Client: The target is the CRISPR-associated protein Cas2 from Clostridium: MNVYLITYHLDHHQHDENDNLSRKIKSLGSWGHVMPSAWIVTTSMTSEEIKSSIETVIEANTLFFISKITPDHAGFLHKGALPWISECVNKDSESSDS

The starting design is an 88-residue minibinder: SNYNTFIMGPPQKDPDIEIEIEELDNGELLVKITVNGKSVTLRFKDIEKGLEKLLKKILKKLSEEELKKYKKPAEELIETAKRVLKKQ

A model of the two together, with the target as the first chain:
């Protein structure tokens, strides 16, 4: 399992695209919606597979970015979000060496 | 307005399950769980007791068919919320 940040830019007029993208992201794995246009997901998919899946529900010109989350992360988010991200990342690293 | 809300859920294949968590200025939590379009919101200070009460209330809103599908995922989501809120 991998943990990914998915972020994108949609104008406030793009409600249908936003709804479709949100549903797609929620289908990828365990998810957290941590900022208006930023999500954390845990999935066995690669970043390229996630990209292909997202492309089925957005317009060709929509900007988006997918990056793997590691134990080296920081931020200021709503209560519970950072502990949840840490839990996701640490769960993925449990099979690694000591 | 968005700074006080964290929303999370399991993979959505069929069930629409999510939990929304907001910390109020007085330190209380305002938590909403949604299962298959049905929602319960509670305000509380005690994480363990509050989330257990939230779980009991949402499960009471579900039909027997919905309980078969959603009870275990809802329980798991509540347990996750307990863990992450206690760490903060």
């Amino acid at each position: 399992m991998n943990v990914y940040l998915i972020t994108y830019h949609l104008d406030h007029h793009q409600h249908d695209e936003n709804d479709n993208l949100s549903r797609k992201i929620k289908s990828l794995g365990s998810w957290g919606h941590v900022m208006p246009s930023a999500w954390i997901v845990t999935t066995s998919m690669t970043s390229e597979e996630i990209k292909s899946s997202i492309e089925t529900v957005i317009e060709a010109n929509t900007l988006f970015f997918i990056s793997k989350i590691t134990p080296d992360h920081a931020g200021f988010l709503h209560k519970g979000a950072l502990p949840w991200i840490s839990e996701c990342v640490n769960k993925d690293s449990e099979s690694s060496d000591s | 307005s968005n700074y006080n809300t964290f929303i999370m859920g399991p993979p959505q294949k069929d069930p629409d399950i999510e939990i929304e968590i907001e910390e109020l200025d007085n330190g209380e939590l305002l938590v909403k769980i949604t299962v298959n379009g049905k929602s319960v919101t509670l305000r509380f200070k005690d994480i363990e007791k509050g989330l257990e009460k939230l779980l009991k209330k949402i499960l009471k809103k579900l039909s027997e068919e919905e309980l078969k599908k959603y009870k275990k995922p809802a329980e798991e989501l509540i347990e996750t919320a307990k863990r992450v809120l206690k760490k903060q």

How does it sit?

Consultant: All structures and binding effects here are model predictions, with no assay behind them. The binder's first strand pairs with a target strand, I7 and G9 making backbone hydrogen bonds to target H33 and W31. Binder F6 and M8, along with V84 from the second helix, gather around target W84. The binder's opening loop follows target H78, and salt bridges reach target K26, K79 and E87.

Client: True or false: the substitution V84I would boost the binder's affinity for the target.

Consultant: False; predicted affinity stays level. Isoleucine rests against target G80, P83 and W84 just as valine does, so there seems to be room for an extra carbon but no reward. The starting design remains the running best.

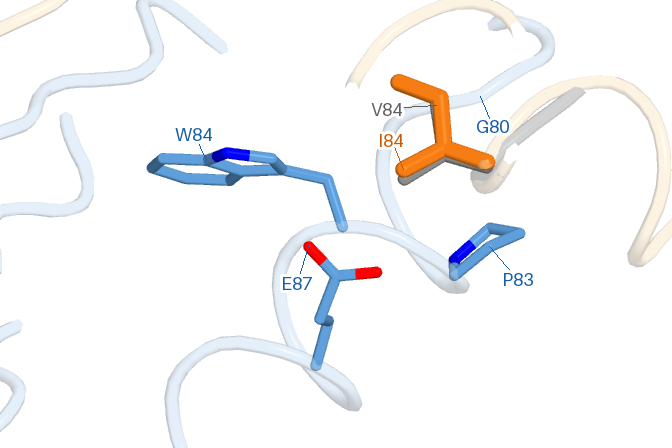
V84I beside target G80, P83, W84 and E87, with the old side chain gray, the new one orange and target residues blue. Dashes in these pictures mark polar contacts in a single prediction; a bond that most other predictions lack is treated as absent in the text.

Client: Claim: the G9A, Q88W mutant and the running best bind about equally. True or false?

Consultant: False; the mutant is predicted to bind far worse. Binder G9 pairs with target W31, while Q88 lies against target K79 and P83 and hydrogen-bonds to the G80 backbone. The mutant has no reliable placement, and added bulk at either site could be responsible.

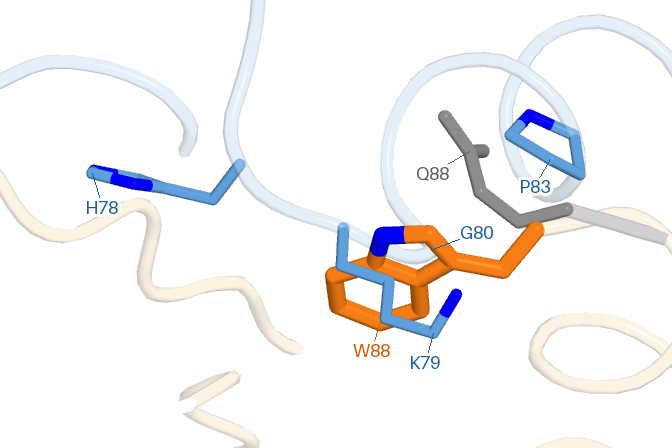
Q88W overlaid on the earlier pose, near target H78, K79, G80 and P83.

Client: Is the F6Y, E18P mutant a poorer binder than the running best?

Consultant: Yes, a far poorer one by prediction, with no trustworthy pose. Tyrosine adds a hydroxyl where binder F6 meets the nonpolar target residues V34, G80, A81 and W84. Proline removes the charge that pairs with target K26 and may distort the binder's second strand. Either could hurt.

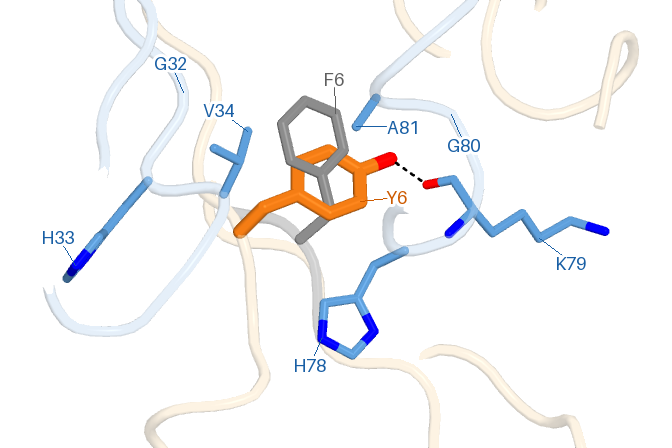
F6Y among target V34, H78, G80 and A81.

Client: Does M8L with E18I reduce binding?

Consultant: Yes, it reduces predicted binding. Binder M8 originally touches target W84, and E18 meets target K26 and W31. The new contacts are uncertain. Losing the salt bridge is a plausible cost, but branched leucine may also fit less well.

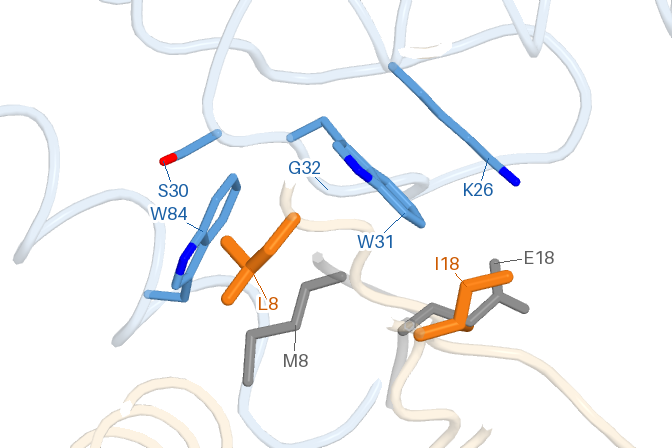
M8L and E18I superimposed on the earlier pose, with target K26, W31 and W84.

Client: True or false: T5H would boost affinity.

Consultant: False; computed affinity stays level. Binder T5, in the opening loop, has a backbone hydrogen bond to target H78, whereas histidine only grazes target H33 and H78. Binder N4 loses its bond too, suggesting that these links are dispensable.

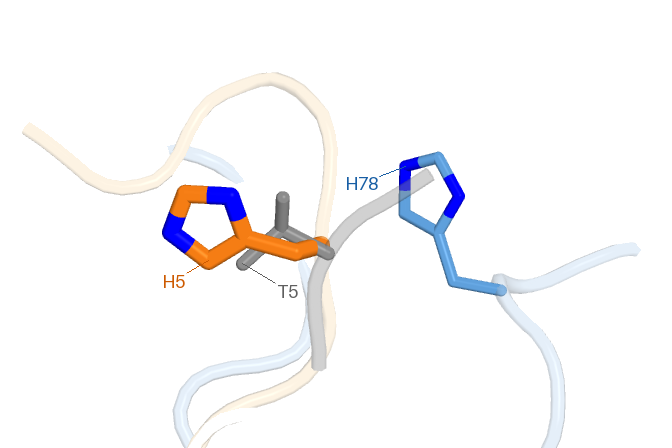
T5H next to target H78.

Client: Claim: the F6Y, M8F mutant binds about as well as the running best. True or false?

Consultant: False; it is expected to bind worse. Both original side chains reach from the first strand to target W84, and the mutant cannot be placed with confidence. F6Y has now appeared in two losing pairs, which casts suspicion on the hydroxyl without isolating it.

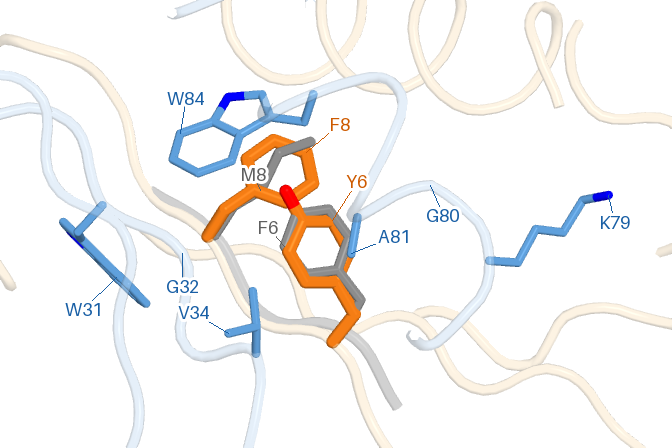
F6Y and M8F with target V34, G80, A81 and W84.

Client: Is the N2T mutant a poorer binder?

Consultant: No, an equivalent one in the model. Binder N2 makes a backbone hydrogen bond to target H78, and threonine keeps no lasting contact. Again, this loop's bond appears to matter little.

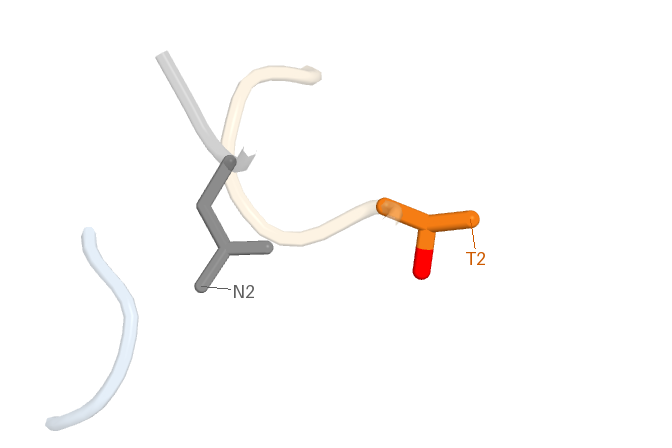
N2T, with the old binder overlaid on the new pose and no target residue near enough to draw.

Client: Does I7R reduce binding?

Consultant: No, it increases predicted binding, and I7R is carried forward in the running best. Arginine keeps isoleucine's backbone pairing with target H33 and its contact with target W31, and adds packing against H33. Its long chain and flat guanidinium group probably suit these neighboring aromatic rings.

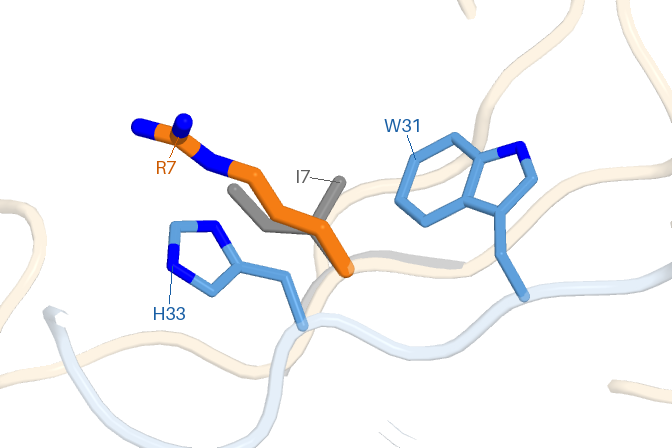
I7R alongside target W31 and H33.

Client: True or false: adding F6N would boost affinity.

Consultant: False; predicted affinity drops sharply, and no dependable pose emerges. Small, polar asparagine presumably cannot replace the phenyl ring against target V34, G80, A81 and W84. This single substitution points to binder F6 as a hydrophobic anchor.

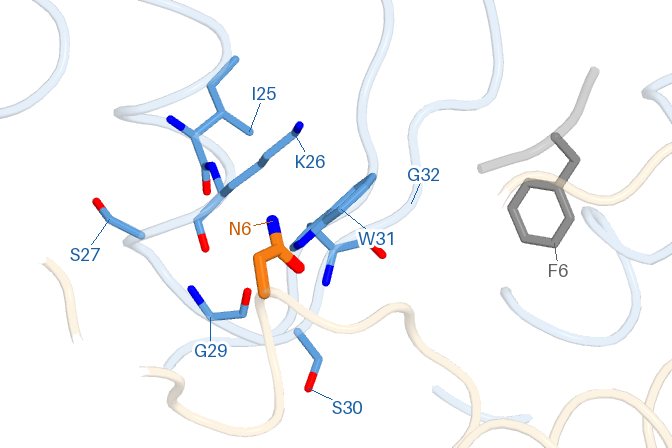
F6N mapped onto the earlier pose, with target K26, S30 and W31 among the residues drawn.

Client: Claim: the D16F mutant and the running best bind about equally. True or false?

Consultant: False; modelled binding is worse. Binder D16 sits in a loop and just brushes target K26, while phenylalanine finds no stable partner. Such slight contact explains little, though attraction between the acid and the lysine may be lost.

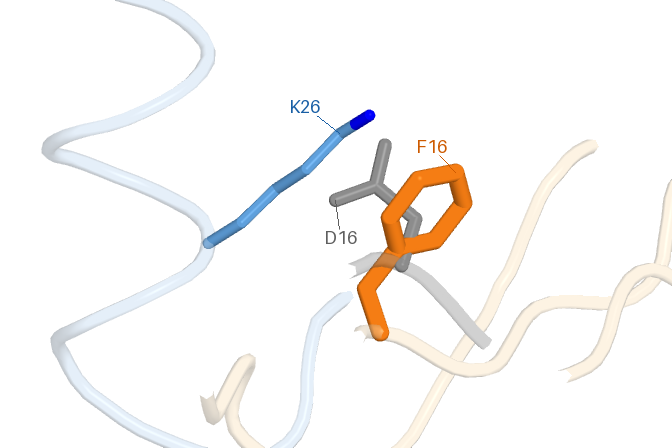
D16F near target K26.

Client: Is the P11L, V84L mutant a poorer binder?

Consultant: Yes, it is predicted to be much poorer, and its position is unresolved. Binder P11 lies against target G29 and S30, and V84 against target G80, P83 and W84. Leucine might alter the loop or crowd the helix contact; the pair cannot tell us which.

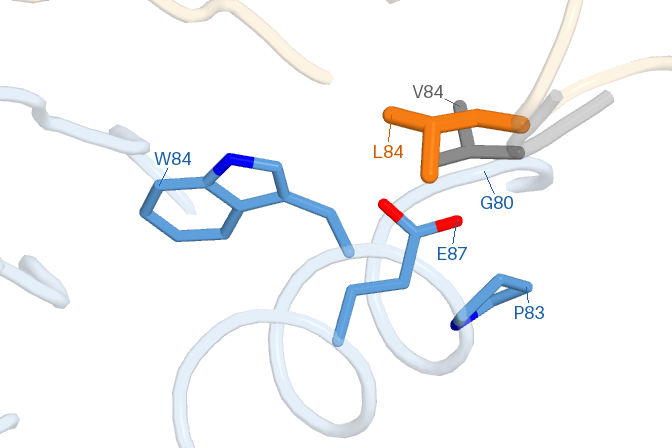
V84L facing target G80, P83, W84 and E87.

Client: Does Y3H with R83Q reduce binding?

Consultant: Yes, computed binding falls. In the running best, Y3 touches target P36, and R83 on the second helix forms a salt bridge with target E87. Neither replacement holds a contact, so either loss could count.

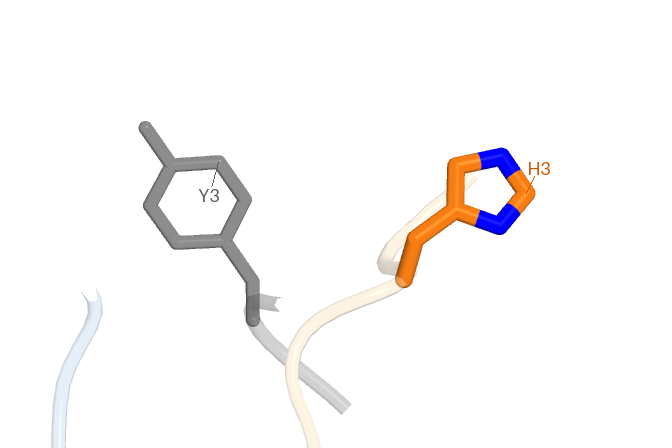
Y3H, with the old binder superimposed on the new pose and no target residue within drawing range.

Client: True or false: P11K with P15N would boost affinity.

Consultant: True, predicted affinity goes up greatly, and both join I7R in the running best. Where binder P11 meets target G29 and S30, lysine lies along target S27, L28 and G29. That is the end of a helix, where a positive charge may be welcome. Binder position 15 has no persistent contact before or after, but replacing prolines could relax the loop, so the credit belongs to the pair.

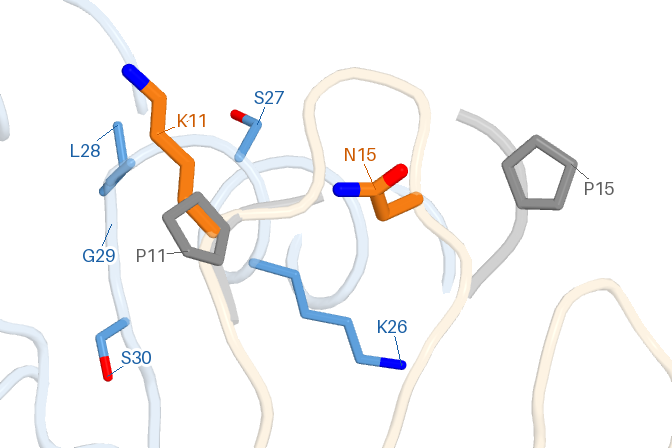
P11K and P15N with the target stretch from K26 to S30.

Client: Claim: the R7G, T80E mutant and this running best bind about equally. True or false?

Consultant: False; the prediction is weaker binding. Glycine keeps the backbone pairing but gives up arginine's packing against target W31 and H33 and a further hydrogen bond to H33. Binder T80 scarcely reaches the target, while glutamate hydrogen-bonds to target W84 but sits near the like charge of target E87. Lost packing and repulsion are both plausible costs.

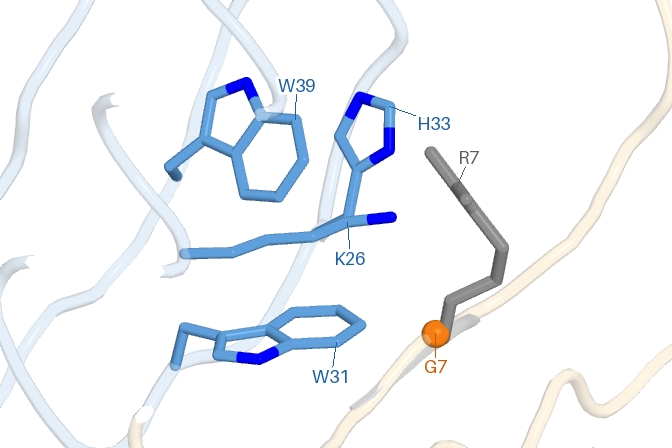
R7G beside target K26, W31, H33 and W39.

Client: Is the G9F mutant a poorer binder?

Consultant: Yes, far poorer in the model, with no convincing bound arrangement. Binder G9 pairs backbone to backbone with target W31, and that close approach probably leaves no space for a ring.

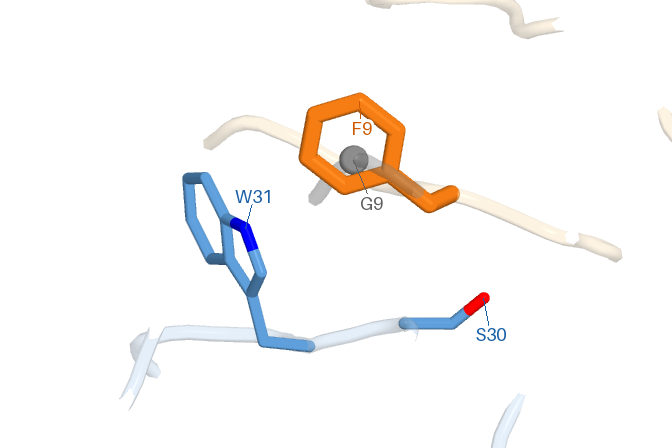
G9F next to target S30 and W31.

Client: Does M8Q with I17W reduce binding?

Consultant: Yes, predicted binding falls steeply. Glutamine still touches target W84 and even adds a hydrogen bond, while tryptophan on the second strand loses isoleucine's faint contact with target W31. Binder V84 and K87 also lose contact with target G80 and P83, respectively. A polar group may be a poor trade for methionine's hydrophobic surface, although I17W could share the blame.

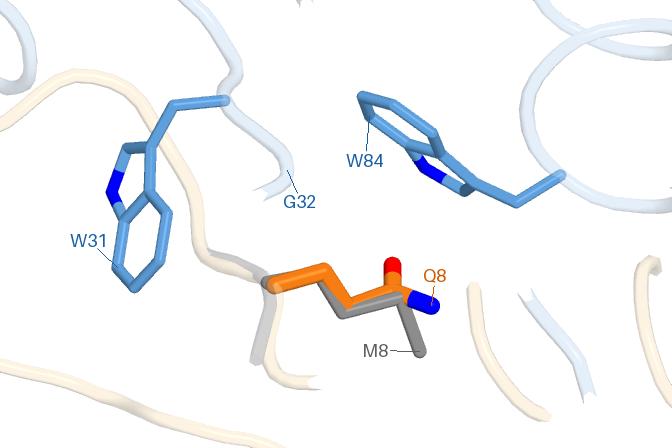
M8Q with target W31, G32 and W84.

Client: True or false: G9L with E23D would boost affinity.

Consultant: False; expected affinity goes far down. The binder shifts, and leucine's backbone bonds to target S30 in place of W31. Binder R7 loses its pairing with target H33, and F6 leaves target V34. On the second strand, aspartate still touches target K79 but lacks glutamate's salt bridge. The disrupted pairing fits crowding at position 9, though E23D may contribute.

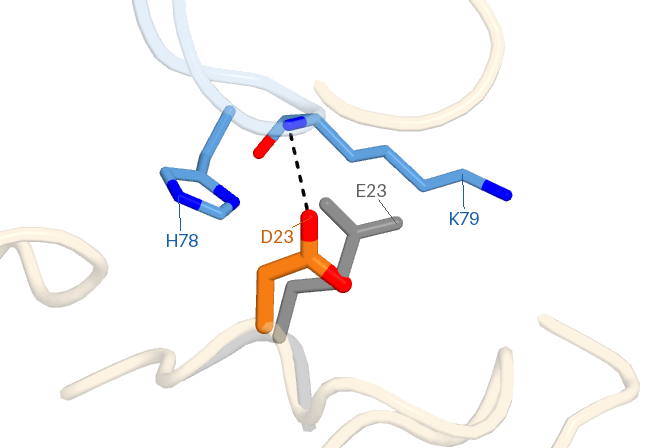
E23D near target H78 and K79, with the old binder overlaid on the new pose.

Client: Claim: the G9Y mutant binds about as well as the running best. True or false?

Consultant: False; it is predicted to bind far worse and has no clear docking position. Like phenylalanine, tyrosine probably keeps the binder's backbone from pairing with target W31.

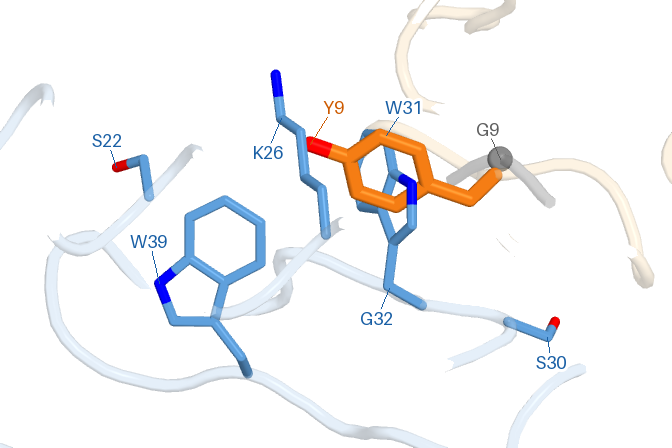
G9Y placed on the earlier pose, among target K26, S30, W31 and W39.

Client: Is the Y3D, M8F mutant a poorer binder?

Consultant: No, it is a better binder by prediction, and both substitutions are kept. The partners are unchanged: binder position 3 touches target P36, and position 8 touches target W84. Phenylalanine may match the tryptophan ring better than methionine does, but neither substitution is isolated. The earlier loss with M8F may therefore reflect F6Y or the different background.

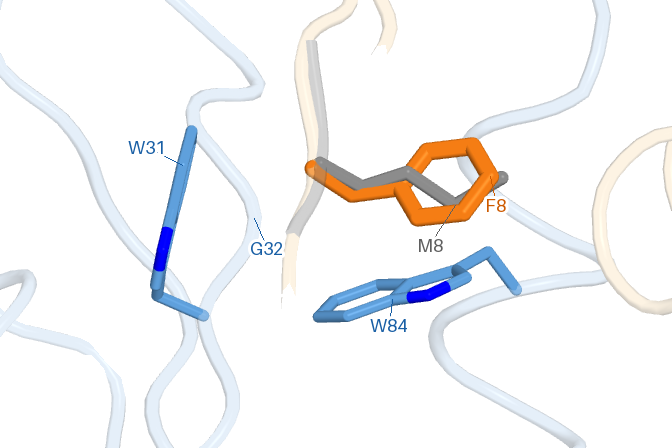
M8F beside target W31, G32 and W84.

Client: Which design is best overall?

Consultant: The one carrying Y3D, I7R, M8F, P11K and P15N, which has a confidently modelled interface and is predicted to bind far better than the start: SNDNTFRFGPKQKDNDIEIEIEELDNGELLVKITVNGKSVTLRFKDIEKGLEKLLKKILKKLSEEELKKYKKPAEELIETAKRVLKKQ

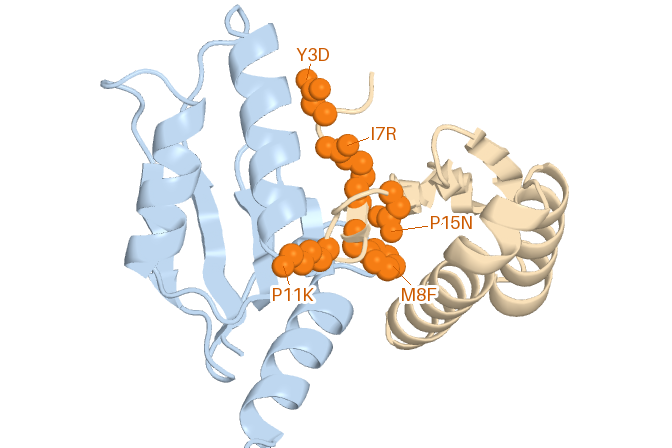
The whole final complex, with the target pale blue, the binder pale orange and side chains that differ from the start as orange spheres.

Client: What does this target want from a binder?

Consultant: The predictions favor a binder strand paired closely with target W31 and H33. It carries phenylalanine at position 6 for the nonpolar patch, arginine at 7 to cover both rings, and glycine at 9 to let the backbones meet. Around target W84 they favor hydrophobic side chains: phenylalanine at binder position 8, which arrives together with D3, and valine or isoleucine at 84. In the loop after the strand, K11 and N15 are favored as a pair.

They also favor keeping binder D16, the salt bridges from binder E18 and R83 to target K26 and E87, and binder E23 and Q88 beside target K79, although the evidence for all but D16 comes from double mutants. Avoid bulk at binder position 9 and polarity at 6, and be wary of a polar residue at 8 or an acid near target E87. Binder positions 2 and 5 appear tolerant, with little predicted gain or loss from the substitutions tried.